Minibinder design against a Caldicellulosiruptor N-acetyltransferase

The target was a GCN5-related N-acetyltransferase from Caldicellulosiruptor, possibly one domain of the protein. Its site spanned helices, strands and loops, mixing aromatic side chains with many charged ones.

Target sequence: MLIAKGELVNIRELRWGDLKYIQKWSNDPEVAYWARGEKNATDTPIEEFRRWYRSRSSSTIKRFIIETKDRKPIGSISYRDYDPINKVVVLGIHIGEKEYWGKGFGTDAIKAFVRYLFATLDINRIELDTFDDNIRAIKAYQKCGFKIEGVLREAKLIDGKFHDVIIMGMTRKDFEKIANKN

Starting minibinder, 63 residues: GFLITRADFSRARRILRRLYEENGLEFGPVRTISDLKRAILEVQRAVGENNEEVDYLFFRLFI

Folding the sequences together gives this model.
Amino acid sequence: MLIAKGELVNIRELRWGDLKYIQKWSNDPEVAYWARGEKNATDTPIEEFRRWYRSRSSSTIKRFIIETKDRKPIGSISYRDYDPINKVVVLGIHIGEKEYWGKGFGTDAIKAFVRYLFATLDINRIELDTFDDNIRAIKAYQKCGFKIEGVLREAKLIDGKFHDVIIMGMTRKDFEKIANKN
Amino acid sequence: GFLITRADFSRARRILRRLYEENGLEFGPVRTISDLKRAILEVQRAVGENNEEVDYLFFRLFI
């Protein structure tokens, strides 16, 4: 089921047939590095993703597939830690198909998903973290209306180098201002 | 994805320790992301299906 439409992508519910893509992206060291700040490659077999798929039941996490207009799965976009008391959710994204990097697909997906989140969840705020080297992600989030709210200096060590953790957020008021200008 | 911060690591380890104890497994030292991943897969096999905490852990470290 489609949950959001962008200019370049559609966002839809995760299906059993997507697990091969989830596995591919999870085991790709370049995707893992930018998505999770993880240096080492993994080789997790498909059956582990199948077990995870069958265990899906959380009320605070939702996972979706980003696909092109011609139905090619290219990435995943999700929320986690939905907090109905403080009206906050955490957003995460990765584009797993590298030929789609740096071409606006991530930004398009984030914009569509932010609209979906504010329309469907009782939230006032969407937040995320990333790291200092992930310049493309930071710029994409800023284009979508996210603001840098904090820098945890040298808070993560990756491959022998210290990195800053960057905290970003967007309020419903920030979202509404962008909608009114466009 | 989601960046795995020090706080995320600590939360994951805390959840894993509880799951191991609840399932009669011996929880050993977990110091690295590789340790976390190995531990998550072990508990996933032990617990089986329809577990929200296993869903959360796998999602955080593998997705």

All structures and outcomes here were computed, so the effects are plausible predictions that no experiment has checked. Each round made replacements in the binder's current lead, initially the starting design.

Round 1 tried K37E, Q44R, E49K and F58L. Binder K37 and E49 formed salt bridges with target E38 and R54, Q44 lay against target R51, and F58 against target E48, F49 and W52. With these swapped in, the binder was predicted to be far weaker, and had no reliable placement. The new charges probably faced like charges, though the smaller L58 may also have hurt.

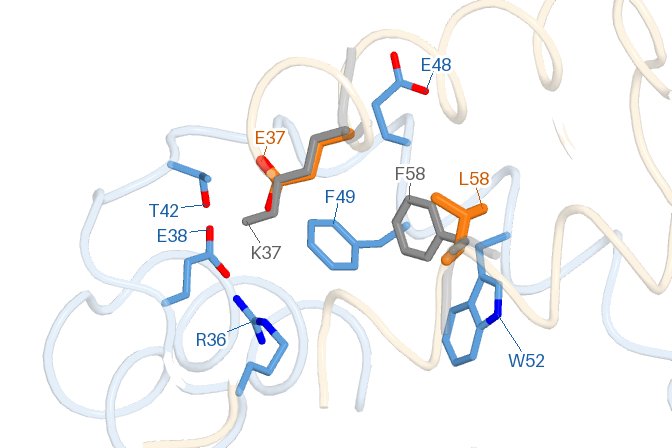
K37E and F58L overlaid on the earlier pose near target R36, E38, F49 and W52, with old side chains gray, new ones orange and target residues blue. Dashes in these pictures mark polar contacts in a single prediction; the text follows the consensus of the predictions, so the two can differ.

Round 2 tried Q44L and N50K. Q44 rested on target R51, while loop residue N50 only grazed target R54, S55 and S57. The pair enhanced predicted affinity and became the current lead. L44 touched target E48, R51 and W52, and K50 lay along target S55 and S57. Binder N51 and E52 gained backbone hydrogen bonds to that loop, although L3 lost one to target A35. Leucine probably suited the tryptophan and neighboring aliphatic stems, but either replacement could have driven the gain.

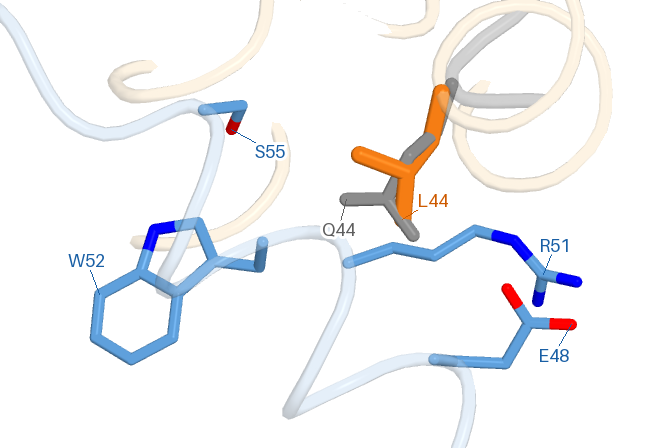
Q44L with target E48, R51, W52 and S55.

Round 3 tried I4M and D55S. The I4 backbone bonded to target R36 and K156. D55, in the third helix, hydrogen-bonded to target W52 and the S57 and S58 backbone, and paired with target R63. The replacements seemed unfavorable to modelled binding. M4 lost the R36 bond, and S55 kept only a backbone bond to target W52. Serine was probably too short, and lacked the charge, to replace aspartate.

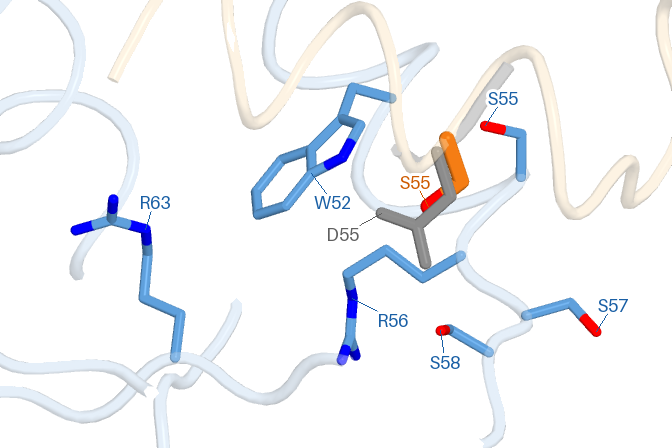
D55S with target W52, S57, S58 and R63.

Round 4 tried I4V, L41F, L44V and L61I. The I4 and L61 backbones bonded to target R36, L41 touched target E48, and L44 covered target E48, R51 and W52. The binder ended up much weaker in the prediction, with no dependable pose. Valine may have fallen short of W52, and beta-branched residues suit helices poorly, but no single cause was isolated.

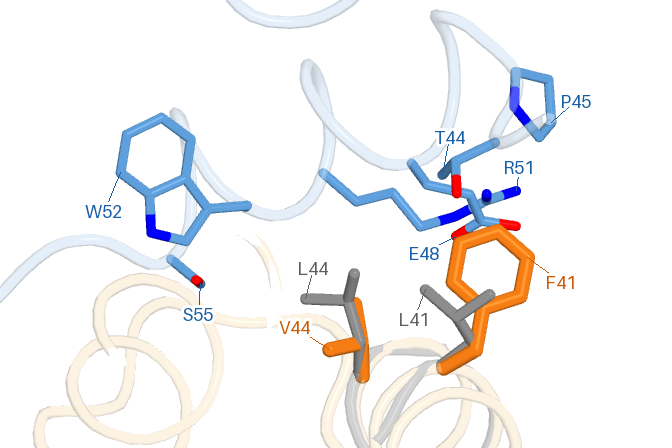
L44V and L41F overlaid on the earlier pose near target E48, R51 and W52.

Round 5 tried D55E and F59Y. D55 held its hydrogen bonds and the salt bridge to target R63, and F59 lay across target I61, R63, S78 and R80. The replacements reduced predicted affinity. E55 still bonded to the target loop but lost the salt bridge, while Y59 gained a hydrogen bond to target S78 and left R80. The right charge at position 55 was apparently insufficient without the right length.

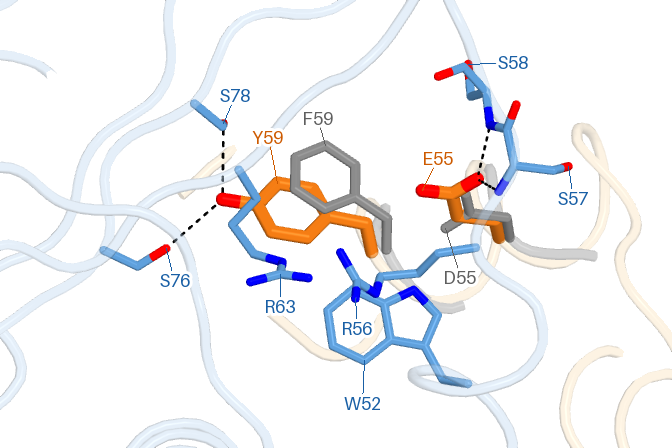
D55E and F59Y with target W52, S57, S58, R63 and S78.

Round 6 tried D8E, R45Y, K50R and F62H. D8 sat near target D129, R45 paired with target E48, K50 touched target S55 and S57, and F62 leaned on target T44. The set appeared strongly unfavorable to predicted binding, and the model could not place the binder with confidence. Losing the R45 salt bridge or the hydrophobic F62 ring may have contributed.

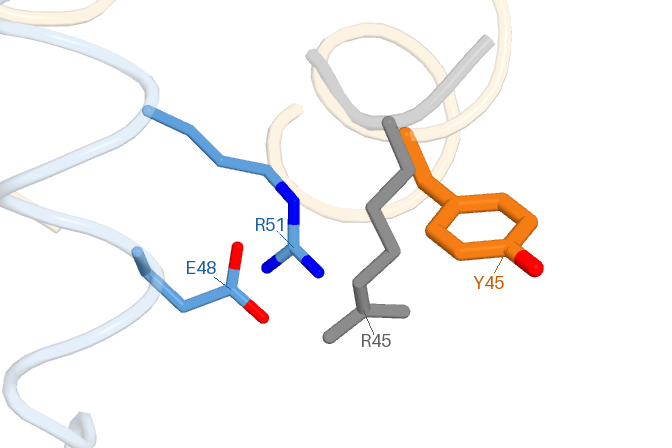
R45Y overlaid on the earlier pose near target E48 and R51.

Round 7 tried L41F, E49L, F58L and F62Y. L41 touched target E48, E49 now only brushed target S55, F58 met target F49 and W52, and F62 met target T44. The binder came out far weaker in the model, without a trustworthy pose. L41F and F58L had each appeared in an earlier setback, making both suspects.

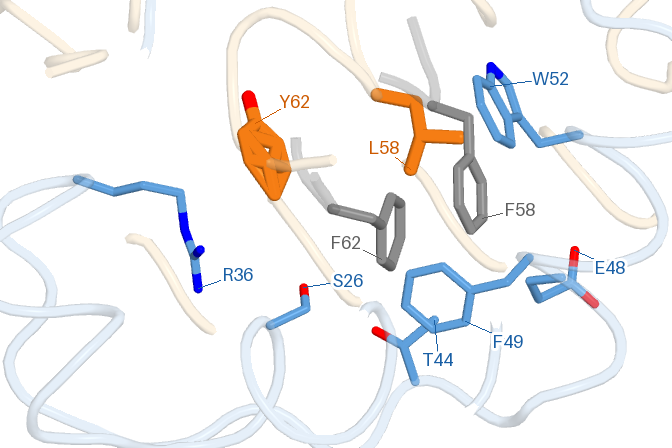
F62Y and F58L with target S26, T44, F49 and W52.

Round 8 tried L3I, I4M, D55E and I63F. L3 nestled among target T130, F131, K156 and V165, and I63 against target F49 and W52, while I4 and D55 bonded as before. The combination lowered predicted affinity. I3 gained a backbone bond to target D129, M4 lost its bond to target R36, and F63 traded target F49 for I22 and R63. E55 again lacked the R63 salt bridge, a plausible shared cause with round 5.

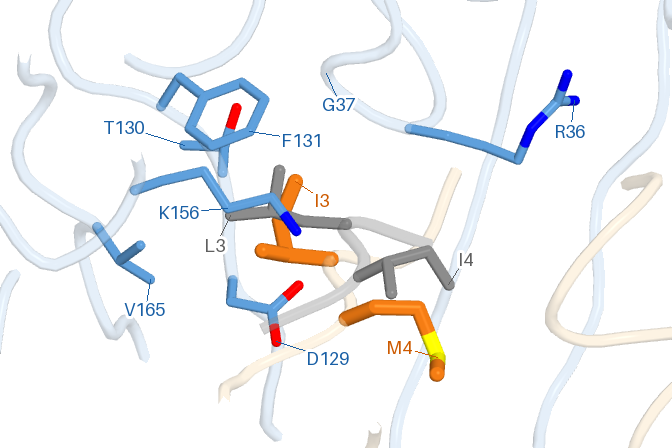
L3I and I4M with target R36, D129, T130, F131 and K156.

Round 9 tried K37F, L44A, Y56L and R60A. K37 paired with target E38, L44 covered target W52, and Y56 and R60 touched target I61 and R80 respectively. The set looked highly unfavorable to computed binding and left the pose uncertain. Removing a salt bridge while shrinking other contact residues probably cost too much.

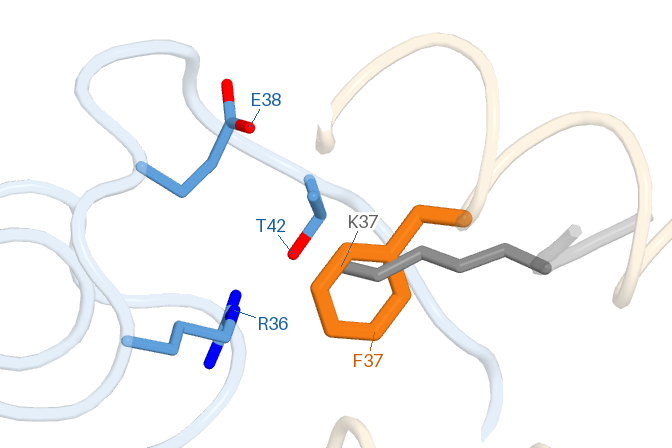
K37F with target R36, E38 and T42.

Round 10 tried D55S and F62N. D55 linked the target loop and R63, while F62 touched target T44 and bonded through its backbone to target S26. Swapping these in gave a much weaker predicted binder with no convincing placement. D55S had done less harm alongside I4M, which suggested that losing the F62 ring added to the damage.

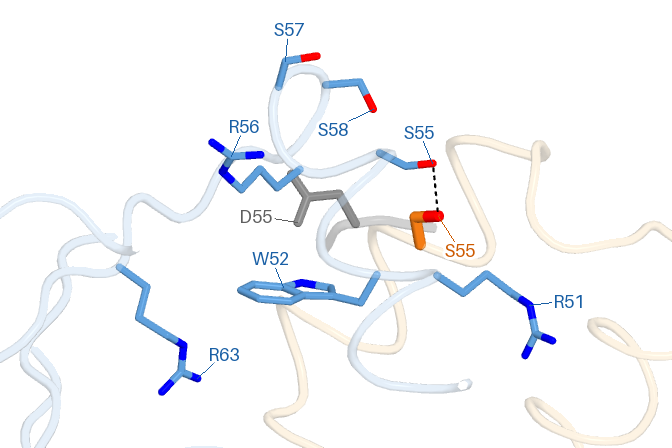
D55S with target W52, R56, S57, S58 and R63.

Round 11 tried L3Q and R45K. L3 sat against target T130, F131, K156 and V165, and R45 paired with target E48. The replacements decreased modelled affinity. K45 kept arginine's contacts, whereas Q3 gained a backbone bond to target D129 but left V165, and binder I4 lost its bond to target R36. A polar amide near target F131 seemed the likelier liability.

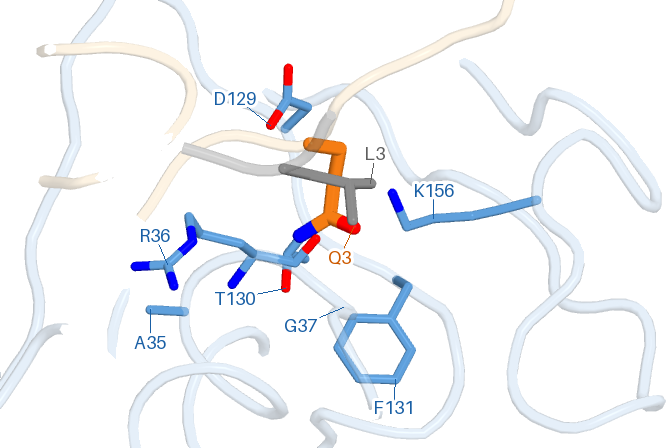
L3Q with target R36, D129, T130, F131 and K156.

Round 12 tried F2R, R11L, L41F and F59L. F2 lay on target S78 to R80 and V90 to G92, R11 paired with target D81, L41 touched target E48, and F59 spanned target I61, R63, S78 and R80. These seemed very unfavorable to predicted binding, and no credible pose emerged. Arginine near target R80 may have been repelled, on top of the lost salt bridge and rings.

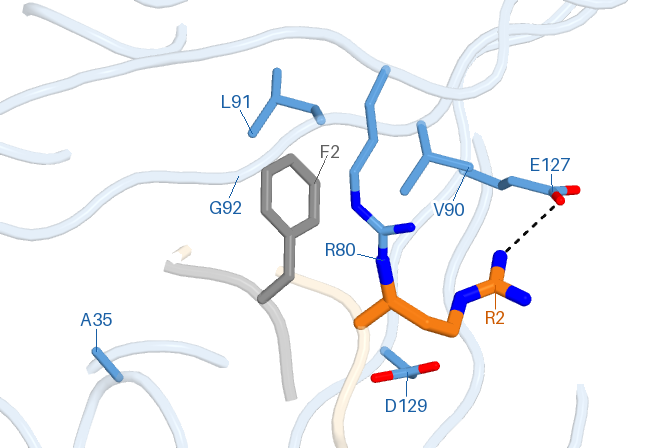
F2R with target A35, R80, V90, L91 and G92.

Round 13 tried E52Y and L61G. E52 rested on target S57 and S58, and the L61 backbone bonded to target R36. The binder ended up far weaker by prediction, with its position unresolved. Glycine may have loosened the third helix, or tyrosine may have crowded the target loop.

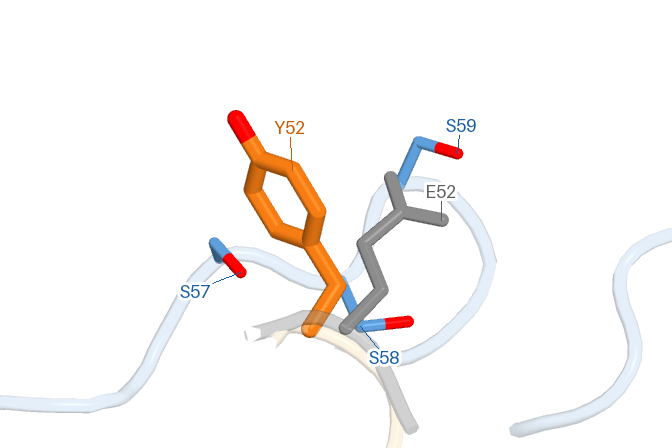
E52Y overlaid on the earlier pose near target S57, S58 and S59.

Round 14 tried E52D, V54A, F58Y and R60F. E52 held target S57 and S58, V54 skimmed target S55, F58 met target E48, F49 and W52, and R60 lay against target R80. The replacements sharply reduced predicted affinity, and the pose shifted. D52 and A54 made no stable contact, Y58 lost target F49, and F60 left target R80. The shorter acid and added hydroxyl may both have unseated the helix.

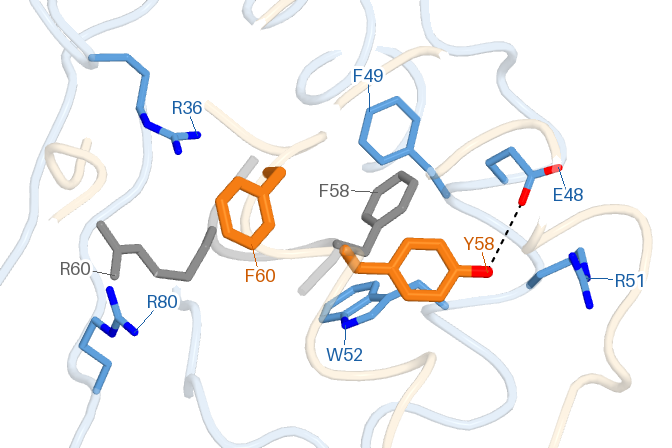
F58Y and R60F with target R36, F49, W52 and R80.

Round 15 tried E52Q and L61F. E52 touched target S57 and S58, and L61 made its backbone bond to target R36. The pair seemed inconsequential for predicted binding, and the current lead stayed. Q52 reproduced glutamate's contacts, while F61 only brushed target R36 and E38. Position 52 apparently did not need a charge.

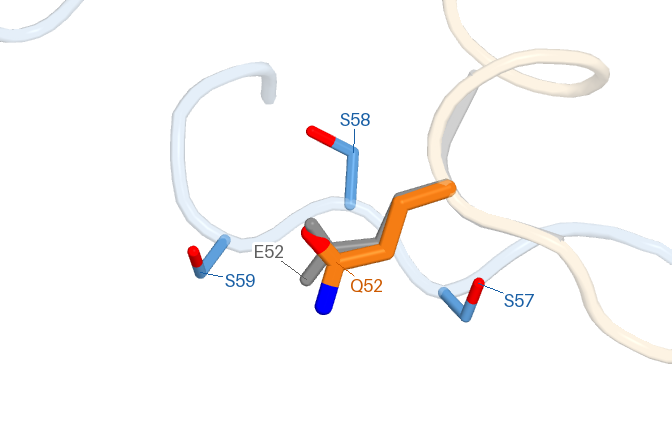
E52Q with target S57, S58 and S59.

Round 16 tried F2N, L3I, I4M and L61A. F2 lay across the target strands, L3 sat by target F131, and the I4 and L61 backbones bonded to target R36. With these swapped in, the binder was predicted to be stronger and became the current lead. N2 kept only its backbone bond to target A35, and M4 only that to target K156. Binder G1 and I3 gained backbone bonds to target D129, A61 kept its bond to target R36, and F62 added one. The N-terminus may have settled better, although the contacts did not explain why the F2 ring was dispensable. The result also made L3I and I4M less likely culprits in round 8.

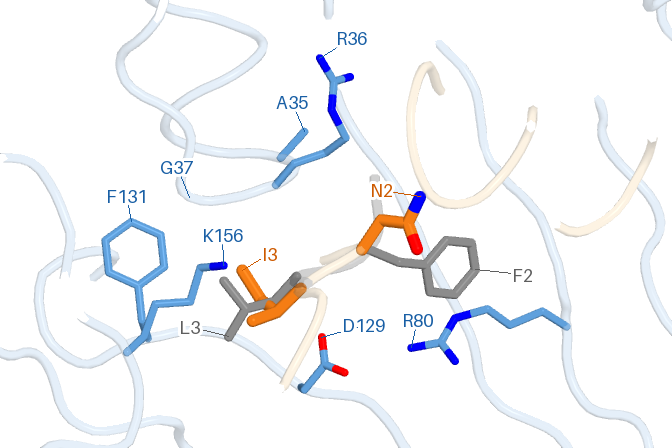
L3I and F2N with target A35, R36, R80, D129 and F131.

Round 17 tried E49A and F58L. E49 had only glancing contact with target S55, while F58 met target E48, F49 and W52. The pair greatly reduced predicted affinity. A49 remained peripheral, but L58 touched only target W52. The lost aromatic contact was the likely cause, consistent with the other F58L variants.

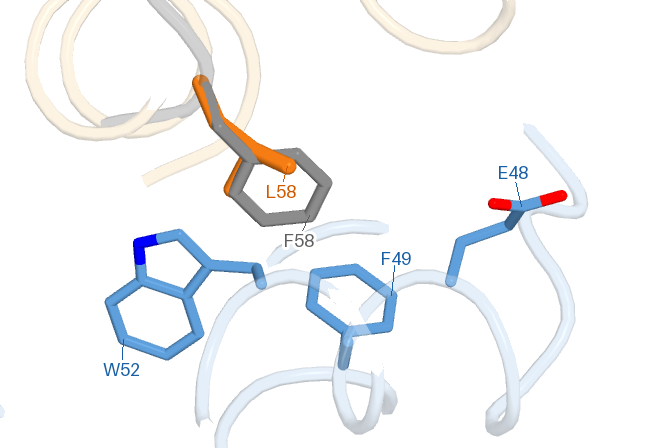
F58L with target E48, F49 and W52.

The best design came from round 16 and carried F2N, L3I, I4M, Q44L, N50K and L61A. It ranked above the start, with a confidently predicted interface.

Final sequence: GNIMTRADFSRARRILRRLYEENGLEFGPVRTISDLKRAILEVLRAVGEKNEEVDYLFFRAFI

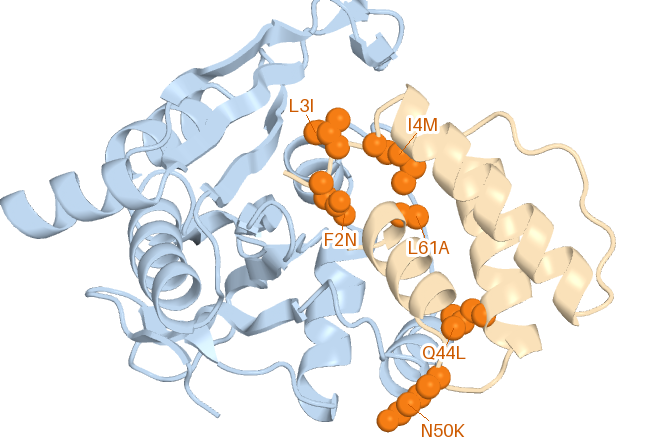
The final complex, with the target pale blue, the binder pale orange and side chains that differ from the start as orange spheres.

Overall, the predictions favored hydrophobic cover for target F49 and W52, with phenylalanine at binder position 58 and leucine at 44. They favored aspartate at 55 to reach both target R63 and the S57 loop, and an aliphatic residue at 3 beside target F131, with the N-terminal backbone bonding to target A35, D129 and K156. The best design also retained F59, F62 and salt bridges from binder R11, K37 and R45 to target D81, E38 and E48, although none was tested alone. Position 52 accepted glutamate or glutamine, and small residues could serve at 2 and 61. The predictions argued against shrinking or hydroxylating F58, changing D55, making position 3 polar, putting glycine in the third helix, or setting new charges against like charges on the target.